# Designing a nanobody against a hydrogenase maturation protease

The starting design is a 121-residue nanobody, modelled with its CDR3 along a strand of a hydrogenase maturation protease from Euryarchaeota, its CDR1 against a helix and its CDR2 among nearby loops. All structures and outcomes here come from computation rather than measurement, and real binding may differ.

Target sequence: MMKKKNLAVIAVGNELMGDDGIGPAILNALFREPLPEGVDLIDGGTGGMSLLHIMKDYNRVIFIDSGDFGGAPGEIRVFTPRNVHSIKKMRRYSLHESDLIEIIHISQKIGEAPEIITIVVVQSGKIGINTSLSPEVINAVPRAVREVISQIKRIMVE

Starting design: QVQLVESGGGLVQAGGSLRLSCAASGFTVSTQNMWWYRQAPGKEREWVAAIDRGLGDTWYADSVKGRFTISRDNAKNTVYLQMNSLKPEDTAVYYCNVIYSEIGSPLKEYWGQGTQVTVSA

The two are predicted to dock like this:
């Protein structure tokens, strides 16, 4: 039996595209929090096919990403691969969120997917080339950190 | 190999100014959030300033706001801390800090060796 690592928290985002840059900020804030053993915090860059190689080494993965699920900017929502279709209105700001969904789908089809995949999404408000994070999204960082920690604890108990 | 090297500390009278430098190697400073911390004798290390990756928004502890400015020079791969209107309570060892890894690897925290700032009355 291959030994897989327990849990990775993987941030995906493009810092040059406004609110799509929130993932790395949340990941850095999370690094300074007390976390259970067996949790790796990983900068996934802008995503793409390299995520296949990262995620196959883990039993469980939590993705942090920005998206457009129709909420208020800075609103946080949690998805699984089964219900992530509600993020379908992604724009051209993180190699498109459809790239993450597509990567997860490919991983499942080739039998390499983590046993548990959770996607924590922060509602983007300001998307555009060379724009900074919006105040609403910046202010969401502490709430996003608490949500990710909550998901870590739930996953590690199960 | 990630390395952070602080310089520019020294002895200065109250009201004076110093500019600290943090020369980074092994990563590109504009791609990472960067922090300054300080540690006074007998006290815990405390956060001073931060500069965000990408566009470089800046953040400051209340105790230094309006007096200190964090900045970076991407061509020199260096982060700066301009310290103005220095007070004796600013006396500390100042540290540069980054949380970094190559894409796909677990994050690690790196610190410089520090540079001493001493502010005399």
């Amino acid at each position: 039996m291959m030994k897989k690592k327990n849990l990775a928290v993987i941030a995906v985002g493009n810092e040059l595209m406004g609110d799509d840059g929130i993932g790395p900020a949340i990941l850095n804030a999370l690094f300074r929090e007390p976390l259970p053993e067996g949790v790796d915090l990983i900068d996934g860059g802008t995503g793409g096919m390299s995520l296949l190689h990262i995620m196959k080494d883990y039993n469980r993965v939590i993705f942090i990403d920005s998206g457009d699920f129709g909420g208020a900017p800075g609103e946080i929502r949690v998805f699984t691969p089964r219900n992530v279709h509600s993020i379908k209105k992604m724009r051209r700001y993180s190699l498109h969120e459809s790239d993450l969904i597509e990567i997860i789908h490919i991983s499942q089809k080739i039998g390499e997917a983590p046993e548990i995949i959770t996607i924590v999404v922060v509602q983007s408000g300001k998307i555009g080339i060379n724009t900074s994070l919006s105040p609403e999204v910046i202010n969401a960082v502490p709430r996003a950190v608490r949500e990710v920690i909550s998901q870590i604890k739930r996953i590690m108990v199960e | 190999q990630v390395q952070l090297v602080e310089s520019g500390g020294g002895l200065v009278q109250a009201g004076g100014s110093l500019r600290l430098s943090c020369a980074a190697s092994g990563f590109t400073v504009s791609t990472q959030n960067m922090w300054w911390y300080r540690q006074a004798p007998g006290k815990e290390r405390e956060w001073v300033a931060a500069i965000d990756r990408g566009l470089g928004d800046t953040w400051y502890a209340d105790s230094v706001k309006g007096r200190f400015t964090i900045s970076r020079d991407n061509a020199k791969n260096t982060v700066y801390l301009q310290m103005n209107s220095l007070k004796p309570e600013d006396t500390a060892v100042y540290y540069c800090n980054v949380i970094y890894s190559e894409i796909g690897s677990p994050l690690k925290e790196y610190w410089g060796q520090g540079t001493q700032v001493t502010v005399s009355a």

Numbering is sequential along each chain, not by an antibody scheme. Binder G104 and L107 make backbone-to-backbone hydrogen bonds with target D43 and L41, respectively. The target helix presents N28 to binder N33 and W35, F31 to binder I99, L107 and E109, and R32 to binder Y37, N97, I99 and E109. Each mutant is made from, and compared with, the best design so far, called the template.

1. Binder K108, in CDR3, grazes target F31. What is the consequence of K108W for target engagement? Prediction: Probably weaker engagement. The mutant has no reliable pose, and so slight an original contact does not explain why.

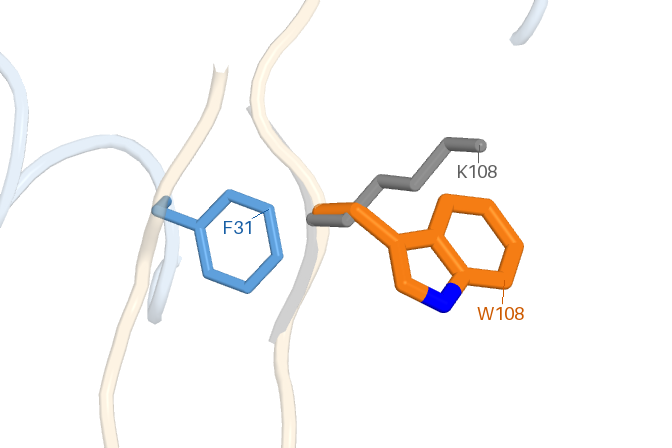
K108W beside target F31, with the old side chain gray, the new one orange and the target blue. In every panel, a dashed line is a polar contact in that particular model; some don't hold up in repeat predictions, and the text doesn't count them.

2. Binder W35, in CDR1, rests against target N28, while K108 grazes target F31. What do W35D and K108M together do to affinity? Prediction: Nothing meaningful; modelled affinity holds steady, and the template stays. D35 brushes target R32 and M108 brushes target F31, suggesting that the tryptophan's packing is dispensable.

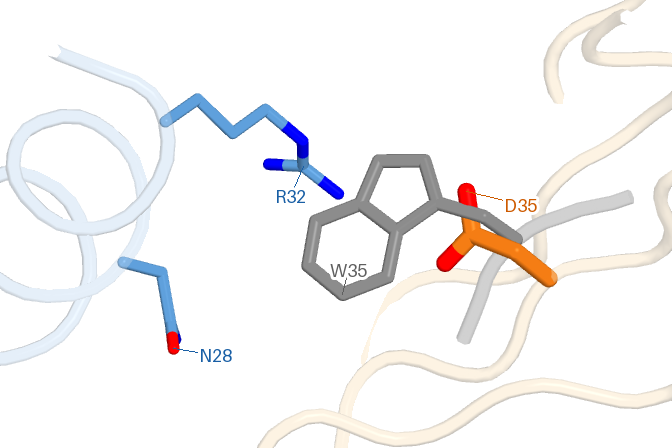
W35D with target N28 and R32.

3. In CDR3, I103 lies against target G44, and G104 bonds to the backbone of target D43. Which bin fits I103E with G104K: stronger binder, weaker binder or no change? Prediction: Weaker binder. No convincing pose emerges. Added charge or crowding beside the target strand could be responsible.

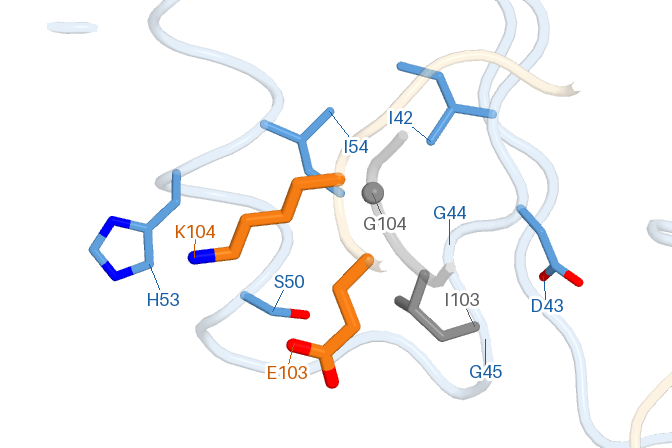
I103E and G104K near target D43, G44 and G45.

4. G104F alone puts an aromatic ring on the residue paired with target D43. If this mutant were made, would it lose grip? Prediction: Yes, its grip is expected to loosen. Its placement becomes uncertain, perhaps because the ring keeps the two backbones apart.

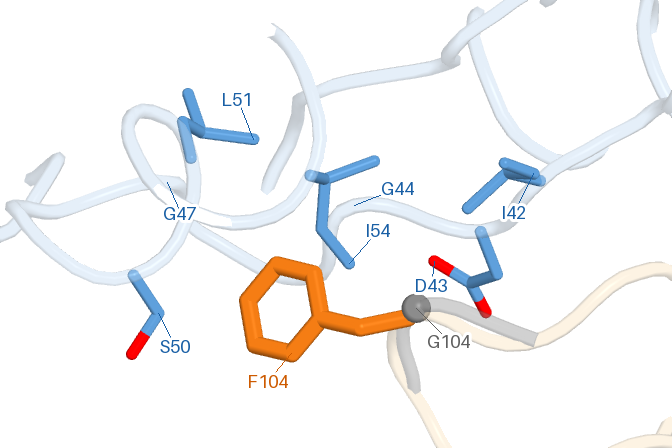
G104F among target I42, D43, G44 and I54.

5. Binder R53, in CDR2, touches target E15 and P24 and forms salt bridges with E15 and D43. Is R53K likely to make the binder stickier? Prediction: No, likely less sticky. The charge is kept, yet no dependable pose results. Lysine may be unable to span two carboxylates as arginine's broad guanidinium group can.

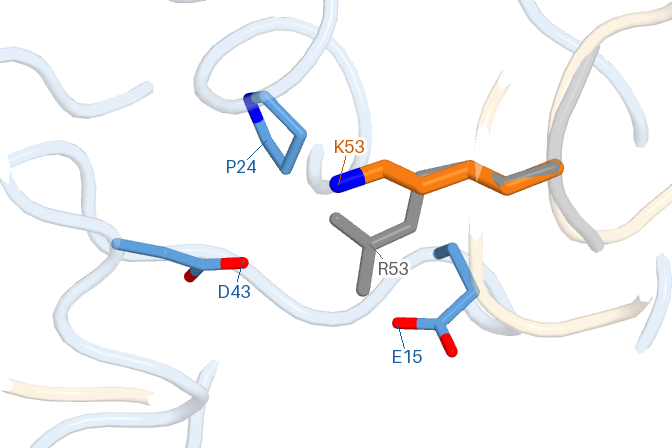
R53K laid onto the template's pose, with target E15, P24 and D43.

6. W59 in CDR2 skims target I138, and S105 in CDR3 skims target L41 and I42. How do W59Q and S105Y affect engagement? Prediction: Probably stronger engagement, and both swaps enter the template. Q59 has no lasting contact, Y105 keeps the same light ones, and binder I103 gains packing against target G45. CDR3 may settle more closely, but neither swap can be credited alone.

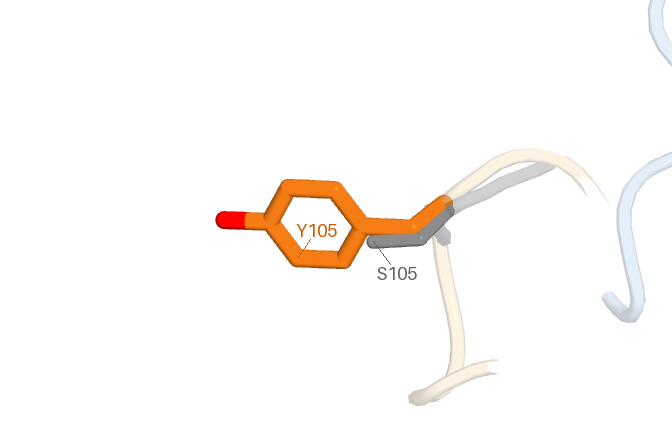
S105Y, with no target residue near enough to draw.

7. Binder G104 pairs with target D43, while L107 nestles among target L27, F31 and L41. What do G104Q and L107S do to affinity? Prediction: They lower computed affinity sharply. The binder cannot be placed reliably. Small, polar serine probably leaves the hydrophobic patch uncovered, and glutamine may crowd the strand.

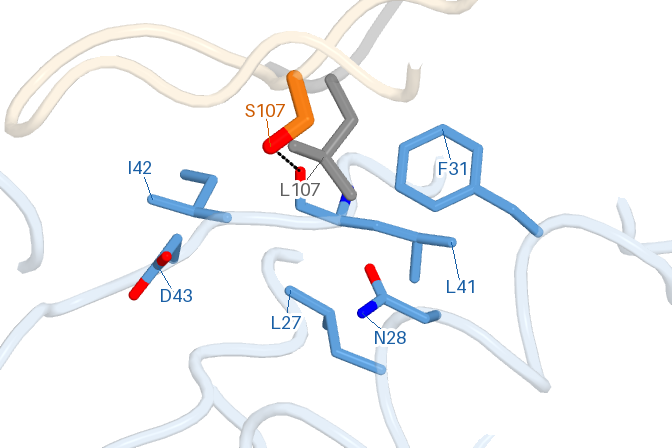
L107S with target L27, F31 and L41.

8. G104A adds just a methyl group to the residue bonded to target D43. Is this a stronger binder, a weaker one or no change? Prediction: A much weaker binder, with no trustworthy pose. The position seems to need glycine, either for lack of room or because the loop takes backbone angles that other residues disfavor.

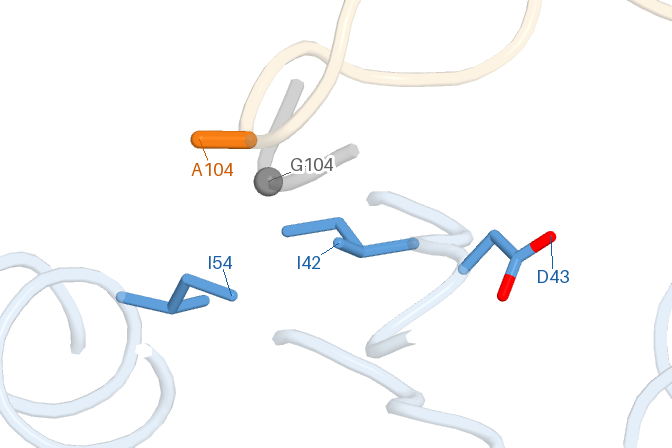
G104A with target I42, D43 and I54.

9. In the template, CDR2's D57 hydrogen-bonds to target S132, and CDR3's I99 sits against target F31 and R32. Would D57N with I99F cost the binder its grip? Prediction: Yes, its modelled grip loosens greatly. No clear pose remains. The ring may be too bulky for the helix surface, or neutral asparagine may accept the hydrogen bond less well.

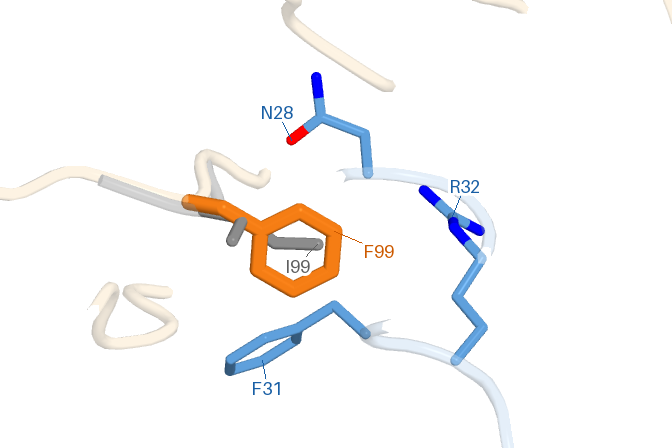
I99F with target N28, F31 and R32.

10. Binder E102, in CDR3, has no consistent contact with the target. Is E102V likely to make the binder stickier? Prediction: Yes, likely far stickier, and this becomes the template. V102 only brushes target D43, but binder S101 gains a hydrogen bond to it, while I103 loses its packing against target G44. Removing a negative charge plausibly lets the loop approach the acidic D43.

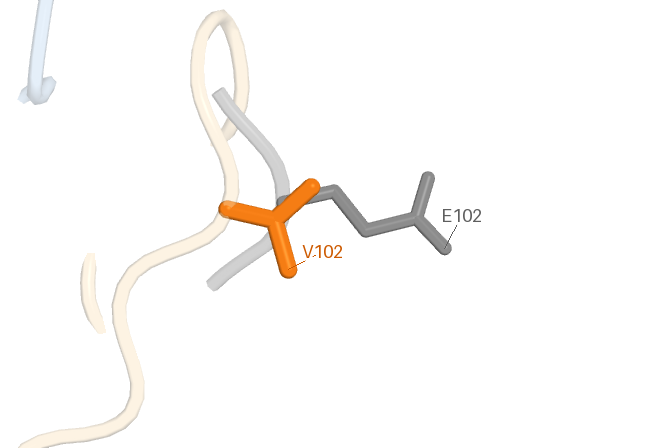
E102V, with no target residue within drawing range.

11. In CDR3, N97 hydrogen-bonds to target R32, and G104 to target D43. What follows for engagement from N97P with G104W? Prediction: Probably much weaker engagement. The pose is unresolved. Proline lacks asparagine's bonding amide, and tryptophan probably disrupts the backbone pairing, so either could contribute.

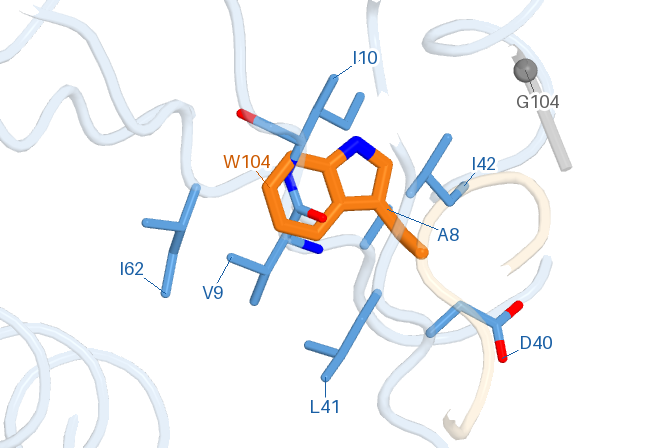
G104W laid onto the template's pose, near target D40, L41 and I42.

12. G54 in CDR2 grazes target L16, and binder S101 hydrogen-bonds to target D43. What do G54S and S101I do to affinity? Prediction: They lower expected affinity steeply. S54 meets target E15, while binder R53 loses its packing there and L107 adds contact with target I42. I101 presses against target D43 without the hydrogen bond. Trading a hydroxyl for hydrocarbon beside a carboxylate is a likely cost, though it is not tested alone.

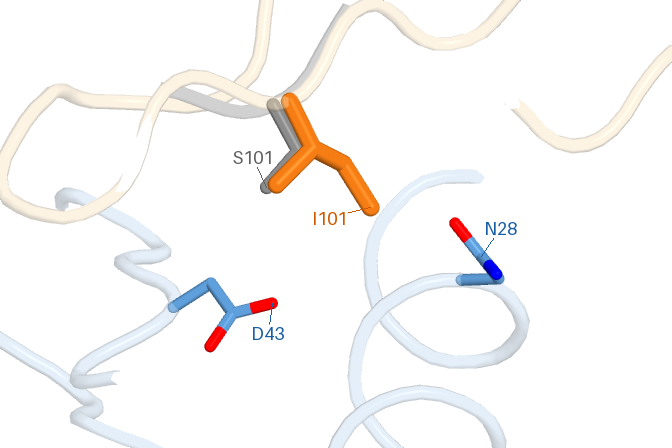
S101I with target N28 and D43.

13. L55 in CDR2 covers target L16, N130 and T131, while binder L107 fits against target L27, F31 and L41. Where does L55G with L107M belong: stronger, weaker or unchanged? Prediction: A far weaker binder. M107 keeps the leucine's contacts, but G55 holds none. Binder R53's packing against target E15 also goes, as do the hydrogen bonds from binder D57 and S101. This hints that L55 braces the wider interface, although methionine may share the blame.

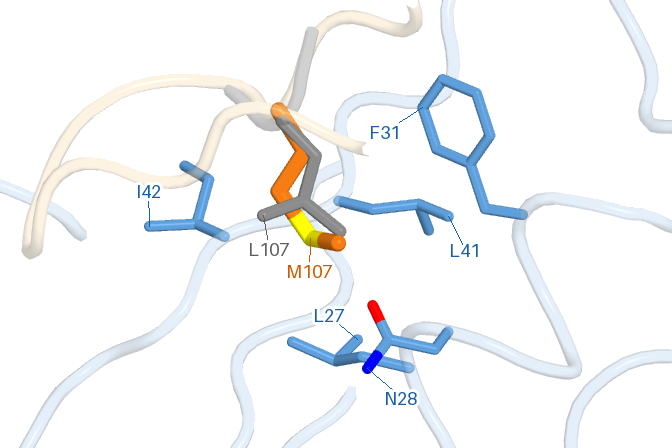
L107M with target L27, F31 and L41.

14. Binder G54 lightly touches target L16, and I103 rests on target G45. Would a mutant with G54A and I103V lose grip? Prediction: No, its grip is expected to tighten, and both swaps join the template. A54 packs against target E15, V103 stays on target G45, and binder L55 extends to target S132. The added methyl may fill a small gap, but the swaps' effects are not separated.

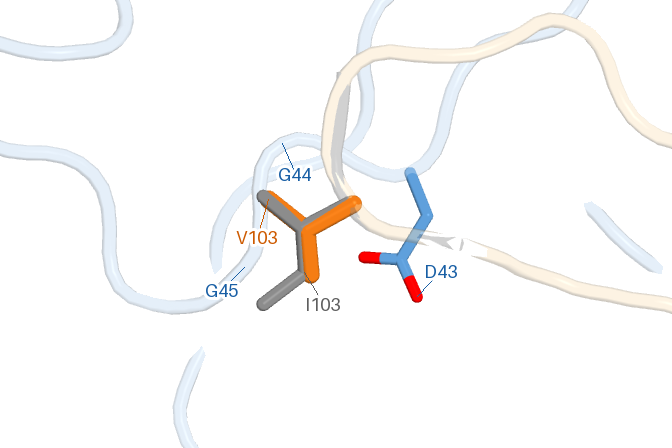
I103V with target D43, G44 and G45.

15. Binder G104 and L107 both bond to the target strand, and the leucine also contacts target L27 and F31. Are G104S and L107K likely to make the binder stickier? Prediction: No, likely far less sticky. No credible pose is found. Lysine would bring charge into a hydrophobic patch, probably compounding the loss of glycine.

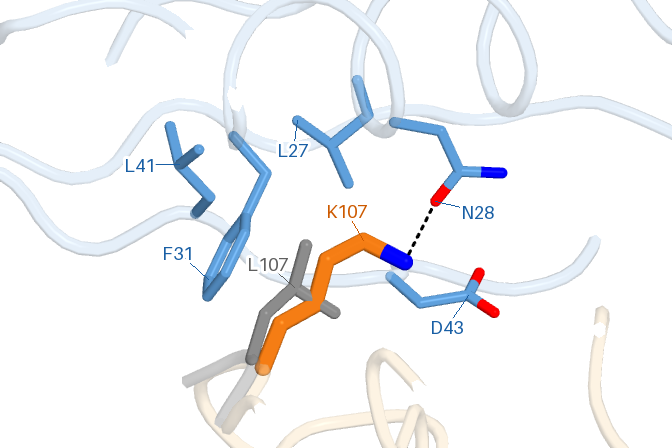
L107K with target L27, F31 and L41.

16. Binder L55 lies against target L16, N130, T131 and S132, and V103 against target G45. What is the consequence of L55F with V103W for engagement? Prediction: Probably much weaker engagement. The binder has no well-defined placement, suggesting that at least one site cannot accommodate the larger aromatic group.

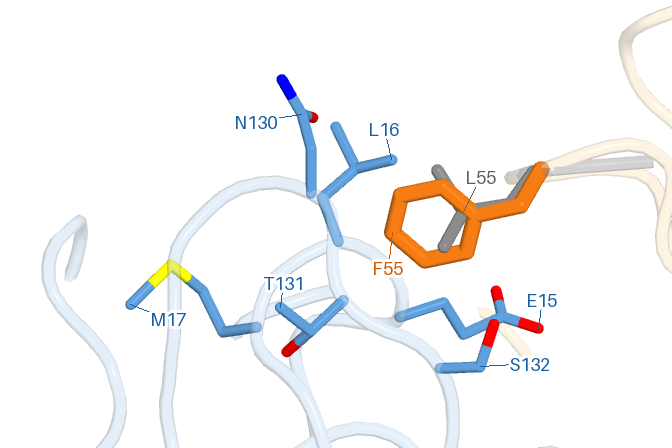
L55F laid onto the template's pose, with target L16, N130, T131 and S132.

The best design overall is mutant 14, which carries G54A, W59Q, E102V, I103V and S105Y. It is predicted to bind far better than the starting design, and its interface is modelled with confidence.

Final design: QVQLVESGGGLVQAGGSLRLSCAASGFTVSTQNMWWYRQAPGKEREWVAAIDRALGDTQYADSVKGRFTISRDNAKNTVYLQMNSLKPEDTAVYYCNVIYSVVGYPLKEYWGQGTQVTVSA

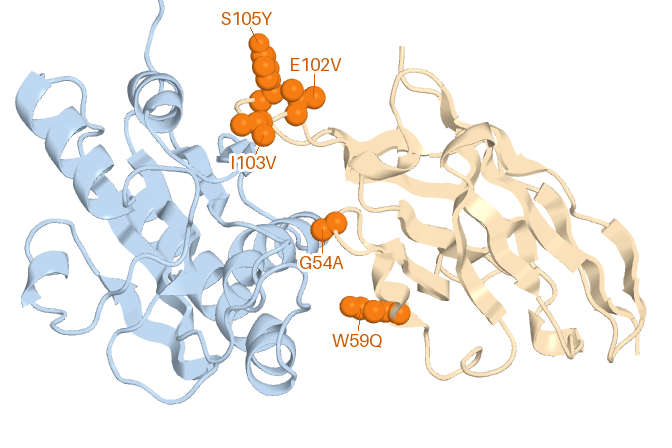
The final complex, with the target pale blue, the binder pale orange and side chains that differ from the start as orange spheres.

Against this target, the predictions favor a CDR3 that pairs backbones with target L41 and D43, using glycine at binder 104 and leucine at 107 to cover target L27, F31 and L41. Around the acidic target E15 and D43, they favor arginine at binder 53, a hydrogen-bonding serine at 101 and neutral valine over glutamate at 102. Modest aliphatic side chains appear to suit binder 54, 55, 99 and 103. Binder Y37, N97 and E109 supply polar partners for target R32, as N33 does for target N28 and D57 for target S132. Binder Q59 and Y105 are favored as a pair despite little direct contact.

The predictions argue most directly against replacing binder G104, even with alanine, and against lysine at 53 or tryptophan at 108. Paired swaps also caution against polar residues at 107, glycine at 55, isoleucine at 101 and aromatic bulk at 55, 99 or 103.